The target is a DnaA-like protein, or possibly one domain of it, with this sequence: MSKVEEFYRRVISIACEVCEVDPIMMFSCKREKYVDARNLVIMNLTMKGYTDTVISELTGLTRQAVNYVRNTFPSKYNRSWMLITYQQQISNELAKD

The site lies mainly on helices, with an adjoining loop. The binder is a nanobody (VHH) that starts from this sequence: QVQLVESGGGLVRPGGSLRLSCAASGSTISDYILGWYRQAPGKQRELVARIGVIGRTKYADSVKGRFTISRDNAKNAVYLQMNSLKPEDTAVYYCNAYDYVPGVRQYWGQGTQVTVSS

Predicted structure:
Amino acid sequence: MSKVEEFYRRVISIACEVCEVDPIMMFSCKREKYVDARNLVIMNLTMKGYTDTVISELTGLTRQAVNYVRNTFPSKYNRSWMLITYQQQISNELAKD
Amino acid sequence: QVQLVESGGGLVRPGGSLRLSCAASGSTISDYILGWYRQAPGKQRELVARIGVIGRTKYADSVKGRFTISRDNAKNAVYLQMNSLKPEDTAVYYCNAYDYVPGVRQYWGQGTQVTVSS
Repeated sequence: MSKVEEFYRRVISIACEVCEVDPIMMFSCKREKYVDARNLVIMNLTMKGYTDTVISELTGLTRQAVNYVRNTFPSKYNRSWMLITYQQQISNELAKD
Repeated sequence: QVQLVESGGGLVRPGGSLRLSCAASGSTISDYILGWYRQAPGKQRELVARIGVIGRTKYADSVKGRFTISRDNAKNAVYLQMNSLKPEDTAVYYCNAYDYVPGVRQYWGQGTQVTVSS
């Protein structure tokens, strides 16, 4: 099991818990709550320095979908105190390593 | 691969208590979402309790206030404390772990029988 996969598992599990989404439906539900949770995961992987190709392989999303999120989600994130608060919780948990 | 082995089941009278244990091997479970499910004869498997990486919990309505899930990452284990047991709690109890690499995958134990009877 690679260090990339270990980091991804930690990020997505924390994000799932923080955002209060059903773990079974994390990648299948199209509701905004689930979309936001997945996009926070992508944002954290991007901040770790992973490429769109690596993120695509980890998540099962297309490279195009990953690139779209990278380019569009920051605007939504910066306008949402809820998403900023969720990210603060995620970052705090990631730091406890 | 994560392997899960449940223990602590048995026969108990109504109003009694049991503590189920689930030992994990093959990988550390610190980054896994963990849970307990149960299946009674003729019924579908249902969620009993779930605990996240941070430690937040979720319970089925039928067990709230009576059951407590906990995890011990140092012992690579998850537990279910079951108090005020009722005949309706009779089932095979399964330990469960969620893994997102690659995709969503669940690992299951073999199950432990809990029987609540006079």

Both chains are numbered sequentially, without an antibody numbering scheme. On the target, a helix presents E5, E6, Y8, R9, R10, I12, S13, I14 and E17, and the loop supplies D22, P23 and I24. All structures and binding outcomes here are computer predictions rather than measurements. Each mutant is made from, and compared with, the best design so far, called the baseline.

## Mutant 1: I54T

The CDR2 swap I54T is strongly disfavored by the calculation. The isoleucine rests against target E17 and E93 and makes a backbone hydrogen bond to E17. With threonine the nanobody cannot be placed reliably, so the need for a larger nonpolar side chain is only an inference.

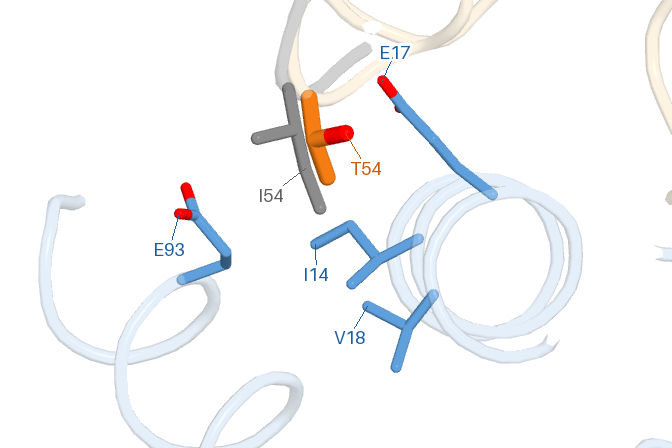
I54T laid onto the earlier design's pose, with the old side chain gray, the new one orange and target I14, E17, V18 and E93 blue. In every panel, a dashed line is a polar contact in that particular model; the description keeps to bonds found in a majority of the models.

## Mutant 2: I33Q

Predicted affinity decreases with I33Q in CDR1. Isoleucine contacts target S13, C16 and P23, whereas glutamine only grazes P23, and binder Y100 loses its hydrogen bond to the P23 backbone. A polar amide seems ill suited to this largely nonpolar patch.

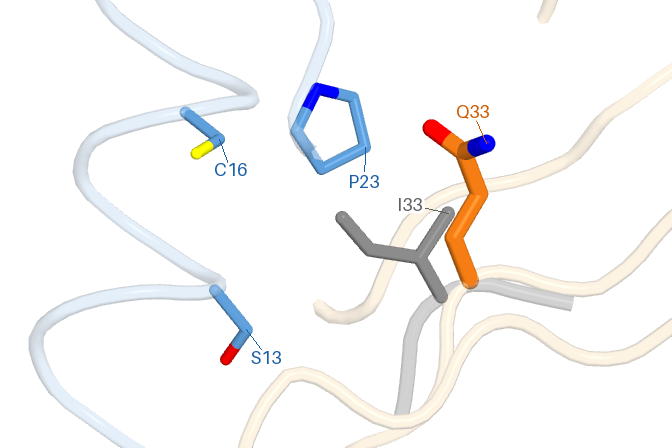
I33Q beside target S13, C16 and P23.

## Mutant 3: D31N

The CDR1 mutant D31N is predicted to bind more tightly and becomes the baseline. A salt bridge to target R10 gives way to hydrogen bonds with E6 and R10, while the backbone bond to S13 remains. A neutral amide probably fits between acidic and basic neighbors better than a carboxylate does. Binder R50 also gains a salt bridge to target D22.

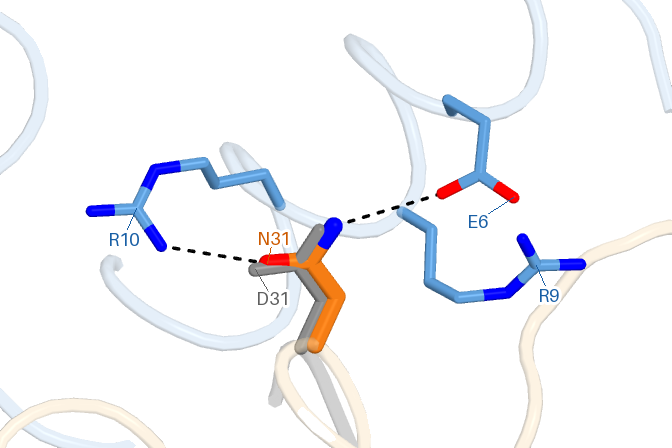
D31N with target E6, R9 and R10.

## Mutant 4: Y32R+Y98R

Y32R+Y98R is predicted to be highly deleterious. Y32 in CDR1 lies against target R9, and Y98 in CDR3 covers P23 and I24, but neither arginine finds a stable partner. A charge may be unwelcome at the nonpolar loop, although the pair does not isolate either swap.

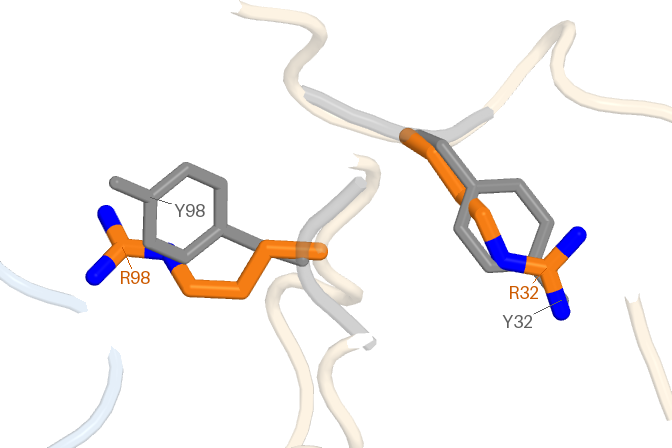
Y32R+Y98R, with the old binder laid onto the new pose and no target residue close enough to draw.

## Mutant 5: S27D+I33M

With S27D+I33M, both in CDR1, predicted affinity decreases sharply. Position 27, previously without a lasting contact, gains a salt bridge to target R9, but methionine gives up the isoleucine's contacts with S13 and P23. Binder R50 also loses target D22 and P23. These losses apparently outweigh the new ion pair.

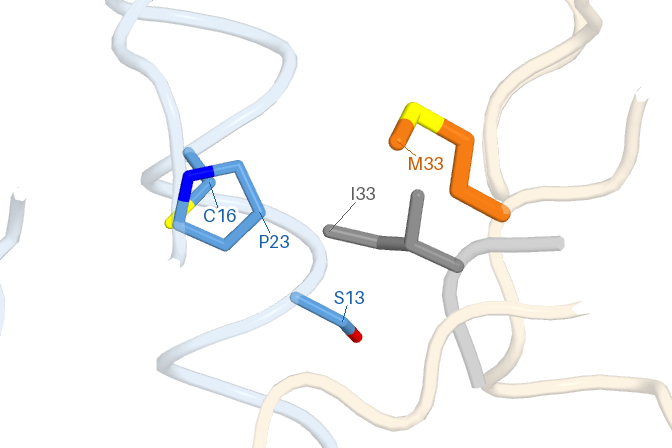
I33M near target S13, C16 and P23.

## Mutant 6: N31Q+R50L

N31Q+R50L is predicted to bind much more weakly. The longer amide at 31 no longer hydrogen-bonds to target E6 and R10. In CDR2, leucine keeps the contact with P23 but cannot replace the salt bridge to D22. Either polar loss could contribute.

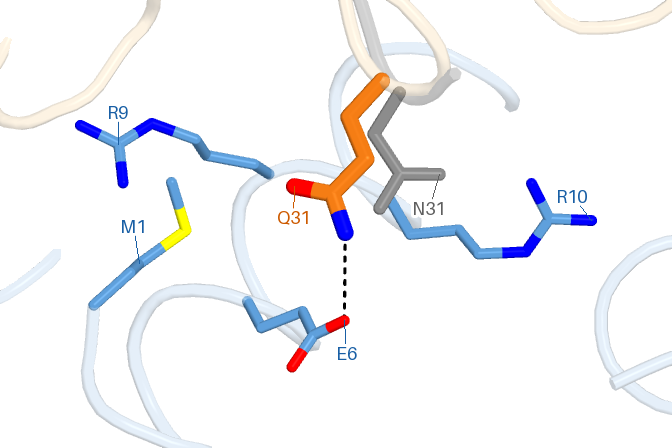
N31Q with target M1, E6, R9 and R10.

## Mutant 7: G52L

The calculation strongly disfavors G52L in CDR2. Glycine just brushes target E17, and the mutant yields no dependable pose. Added bulk may disturb binder residues 53 to 56, whose backbone hydrogen-bonds to E17.

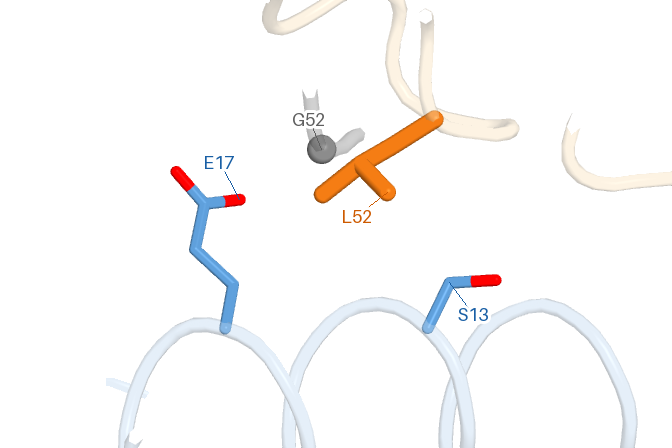
G52L beside target S13 and E17.

## Mutant 8: V101A

V101A in CDR3 is predicted to be deleterious. Valine touches target E5, Y8 and R9. Alanine gains a backbone hydrogen bond to R9 but no longer reaches E5, suggesting that a methyl group covers too little of the helix.

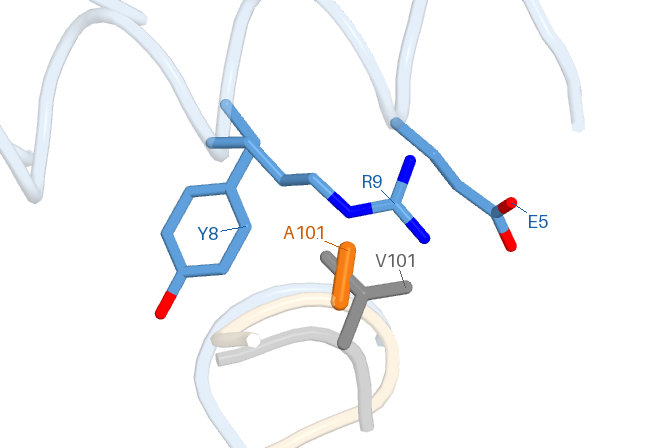
V101A against target E5, Y8 and R9.

## Mutant 9: Y32E+G52K

Predicted affinity decreases greatly for Y32E+G52K. The swaps remove the ring next to target R9 and the glycine next to E17. Although both new charges look complementary to those residues, no reliable pose emerges, so contacts cannot explain the result.

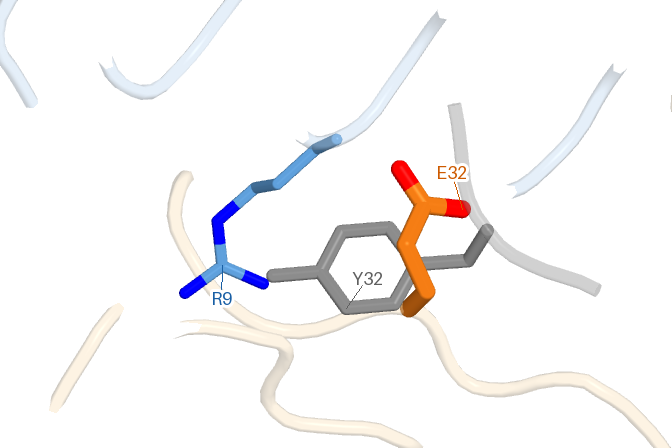
Y32E with target R9.

## Mutant 10: Y32R+Y100F

Predicted affinity increases with Y32R+Y100F, and both swaps enter the baseline. R32 stays against target R9, despite their like charges, and adds a salt bridge to E6. In CDR3, F100 lacks the tyrosine's hydrogen bond to the P23 backbone and its contact with F27. It retains target I12, P23 and M26 and now meets Y8, with a backbone hydrogen bond as well.

This nonpolar patch plausibly suits a ring without a hydroxyl, but neither swap can be credited alone. Y32R also appears in mutant 4, which points to Y98R, or that combination, as the liability there.

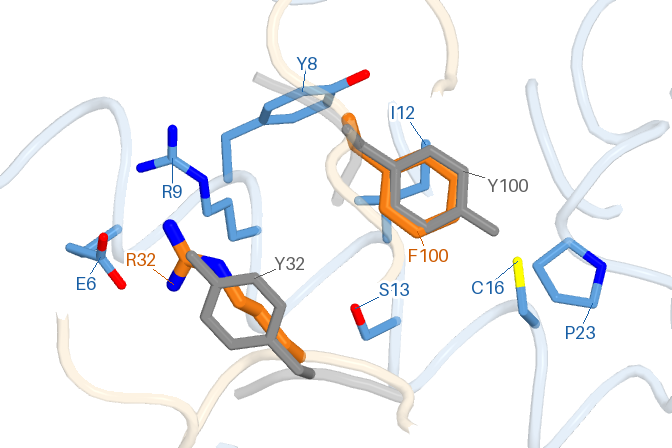
Y32R+Y100F among target E6, Y8, R9, I12, S13, C16 and P23.

## Mutant 11: V101I

V101I is predicted to be neutral, and the baseline keeps valine. Isoleucine meets the same target residues, E5, Y8 and R9, while binder R32 loses its salt bridge to E6. The extra carbon appears to be tolerated without reaching a new partner.

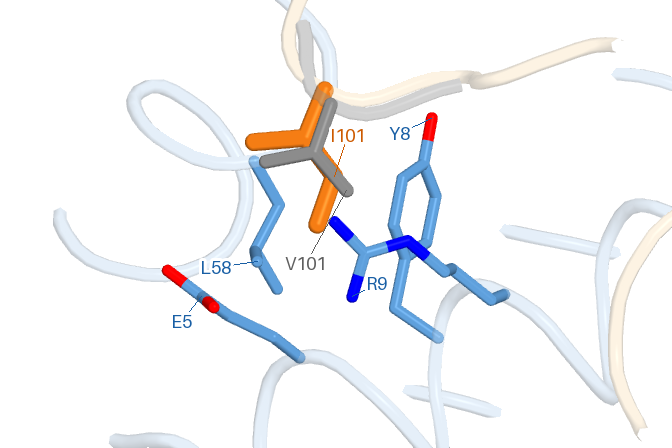
V101I with target E5, Y8, R9 and L58.

## Mutant 12: I33R+D99G

I33R+D99G is heavily disfavored by the calculation. Arginine loses the isoleucine's hold on target S13 and P23, and glycine in CDR3 exchanges a salt bridge to R9 for glancing contact with P23 and I24. The pose shifts, and binder N31 and R32 lose their bonds to target E6. The pair probably removes a nonpolar and a charged anchor together.

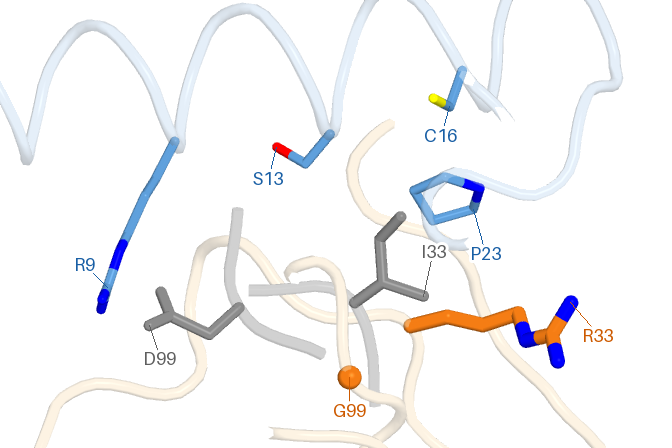
I33R+D99G near target R9, S13, C16 and P23.

## Mutant 13: I33V

The I33V mutant is predicted to bind more weakly. Valine still touches target S13 and P23, but binder R32 loses its salt bridge to E6 and binder F100 its backbone bond to Y8. The local contacts do not explain the decrease, though a shorter side chain may seat the loops differently.

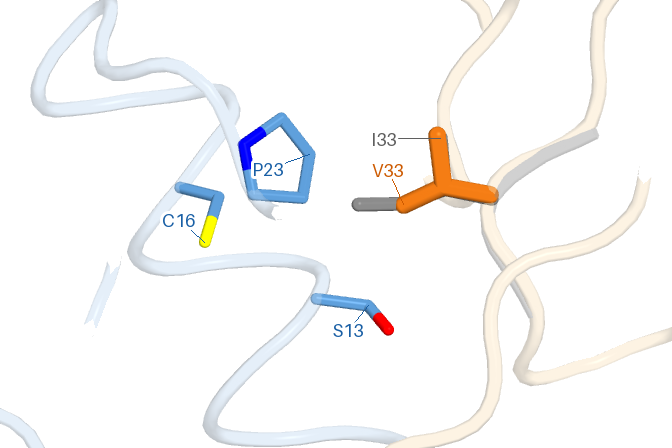
I33V beside target S13, C16 and P23.

## Mutant 14: Y98L

Y98L is favored by the calculation and is carried forward. Leucine covers target P23 and I24 as tyrosine does, while binder R32 loses its E6 salt bridge and its packing against R9. No new contact accounts for the gain, but an aliphatic side chain may match the nonpolar loop more closely.

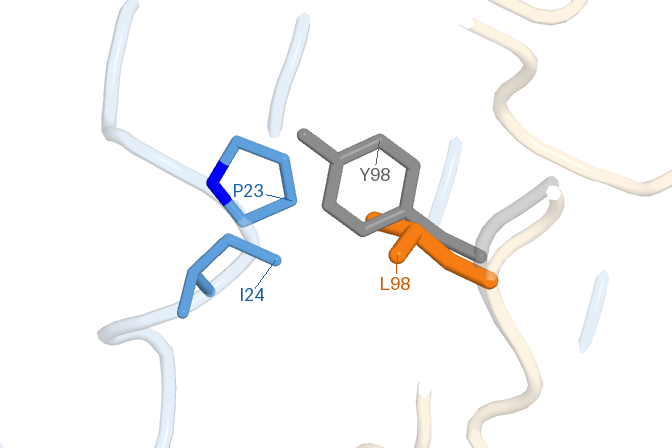
Y98L against target P23 and I24.

## Mutant 15: N31Y+V53P

The calculation disfavors N31Y+V53P. Tyrosine leans on target R10 without the asparagine's hydrogen bonds to E6 and R10. Proline in CDR2 preserves the contacts with S13 and I14 but has no backbone NH, and the bond to E17 disappears. Both swaps cost hydrogen bonds, and either may be responsible.

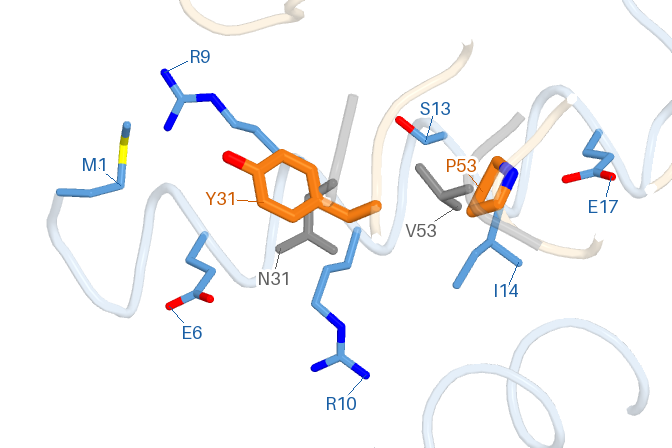
N31Y+V53P with target M1, E6, R9, R10, S13, I14 and E17.

## Mutant 16: S27E+I54H

S27E+I54H is predicted to bind far more weakly. Position 27 only skims target M1 with either residue. Histidine keeps I14 and hydrogen-bonds to E93, but it lets go of E17, as does the backbone of binder G55. Disruption around E17 is the likelier cause, though the swaps are not tested separately.

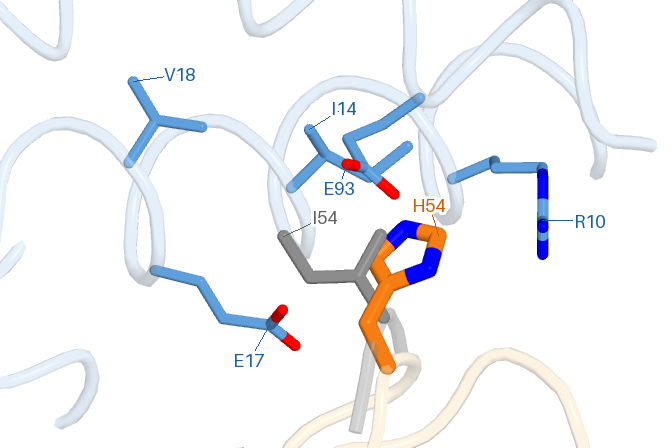
I54H among target R10, I14, E17, V18 and E93.

## Mutant 17: N31D

The reversion N31D decreases predicted affinity. Aspartate retains target R9 and the backbone bond to S13 but loses the hydrogen bonds to E6 and R10. This agrees with mutant 3 and may reflect repulsion from E6.

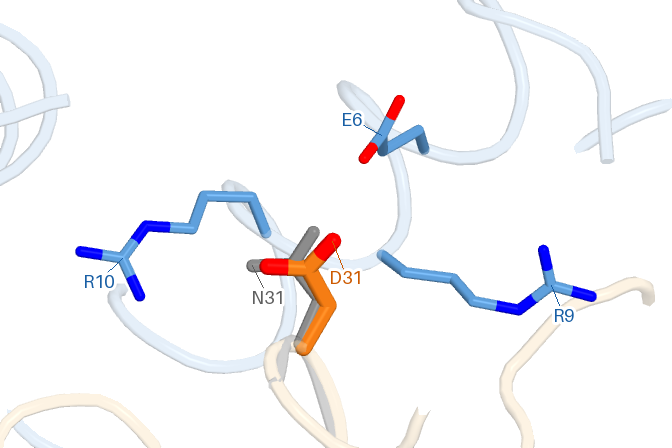
N31D with target E6, R9 and R10.

## Mutant 18: G52L

On the current baseline, G52L is predicted to be deleterious, though less severely than in mutant 7. Leucine now presses against target E17, which glycine scarcely reaches. Binder V53 loses target I14, and binder R56 loses its hydrogen bond to the E17 backbone, again consistent with bulk displacing CDR2.

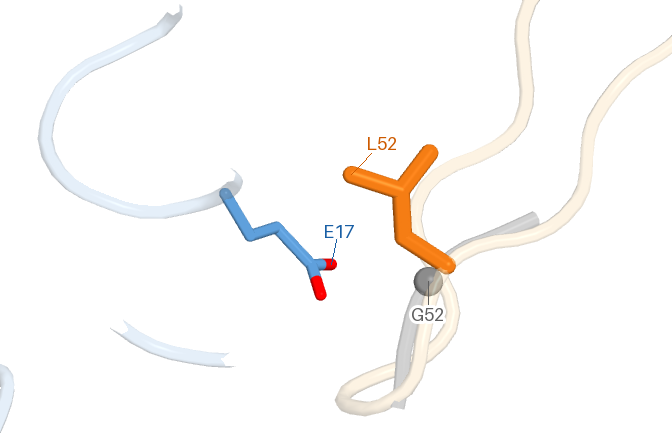
G52L next to target E17.

## The resulting design

The best design overall is mutant 14, which carries D31N+Y32R+Y98L+Y100F. It is predicted to bind far more tightly than the starting nanobody, and its interface is modelled with confidence.

Final sequence: QVQLVESGGGLVRPGGSLRLSCAASGSTISNRILGWYRQAPGKQRELVARIGVIGRTKYADSVKGRFTISRDNAKNAVYLQMNSLKPEDTAVYYCNALDFVPGVRQYWGQGTQVTVSS

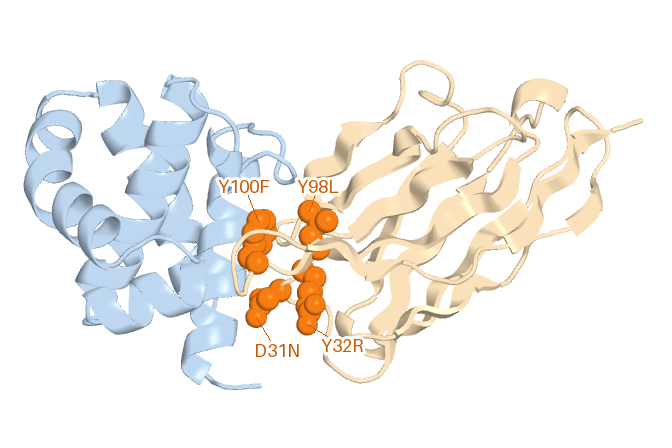
The whole final complex, with the target pale blue, the binder pale orange and side chains that differ from the start as orange spheres.

## What the predictions favor

Along the target helix, the predictions favor a short neutral amide at binder position 31, bridging E6 and R10, and isoleucine at 33, against S13 and P23. In CDR2 they favor G52, V53 and I54, which appear to let the backbone of residues 53 to 56 hold target E17.

In CDR3 they favor nonpolar side chains: leucine at 98 on target P23 and I24, phenylalanine at 100 against Y8, I12 and M26, and valine or isoleucine at 101. F100 is supported only together with R32, whose salt bridge is absent from the final model. Binder R50 and D99 pair with target D22 and R9, respectively, and seem worth keeping, although each is replaced only in a double mutant.

The predictions argue against bulk at 52, an acid at 31, glutamine or even valine at 33, threonine at 54 and alanine at 101. Double mutants also caution against proline at 53, histidine at 54 and arginine at 98, and against gaining a salt bridge at the expense of the nonpolar contacts around target P23.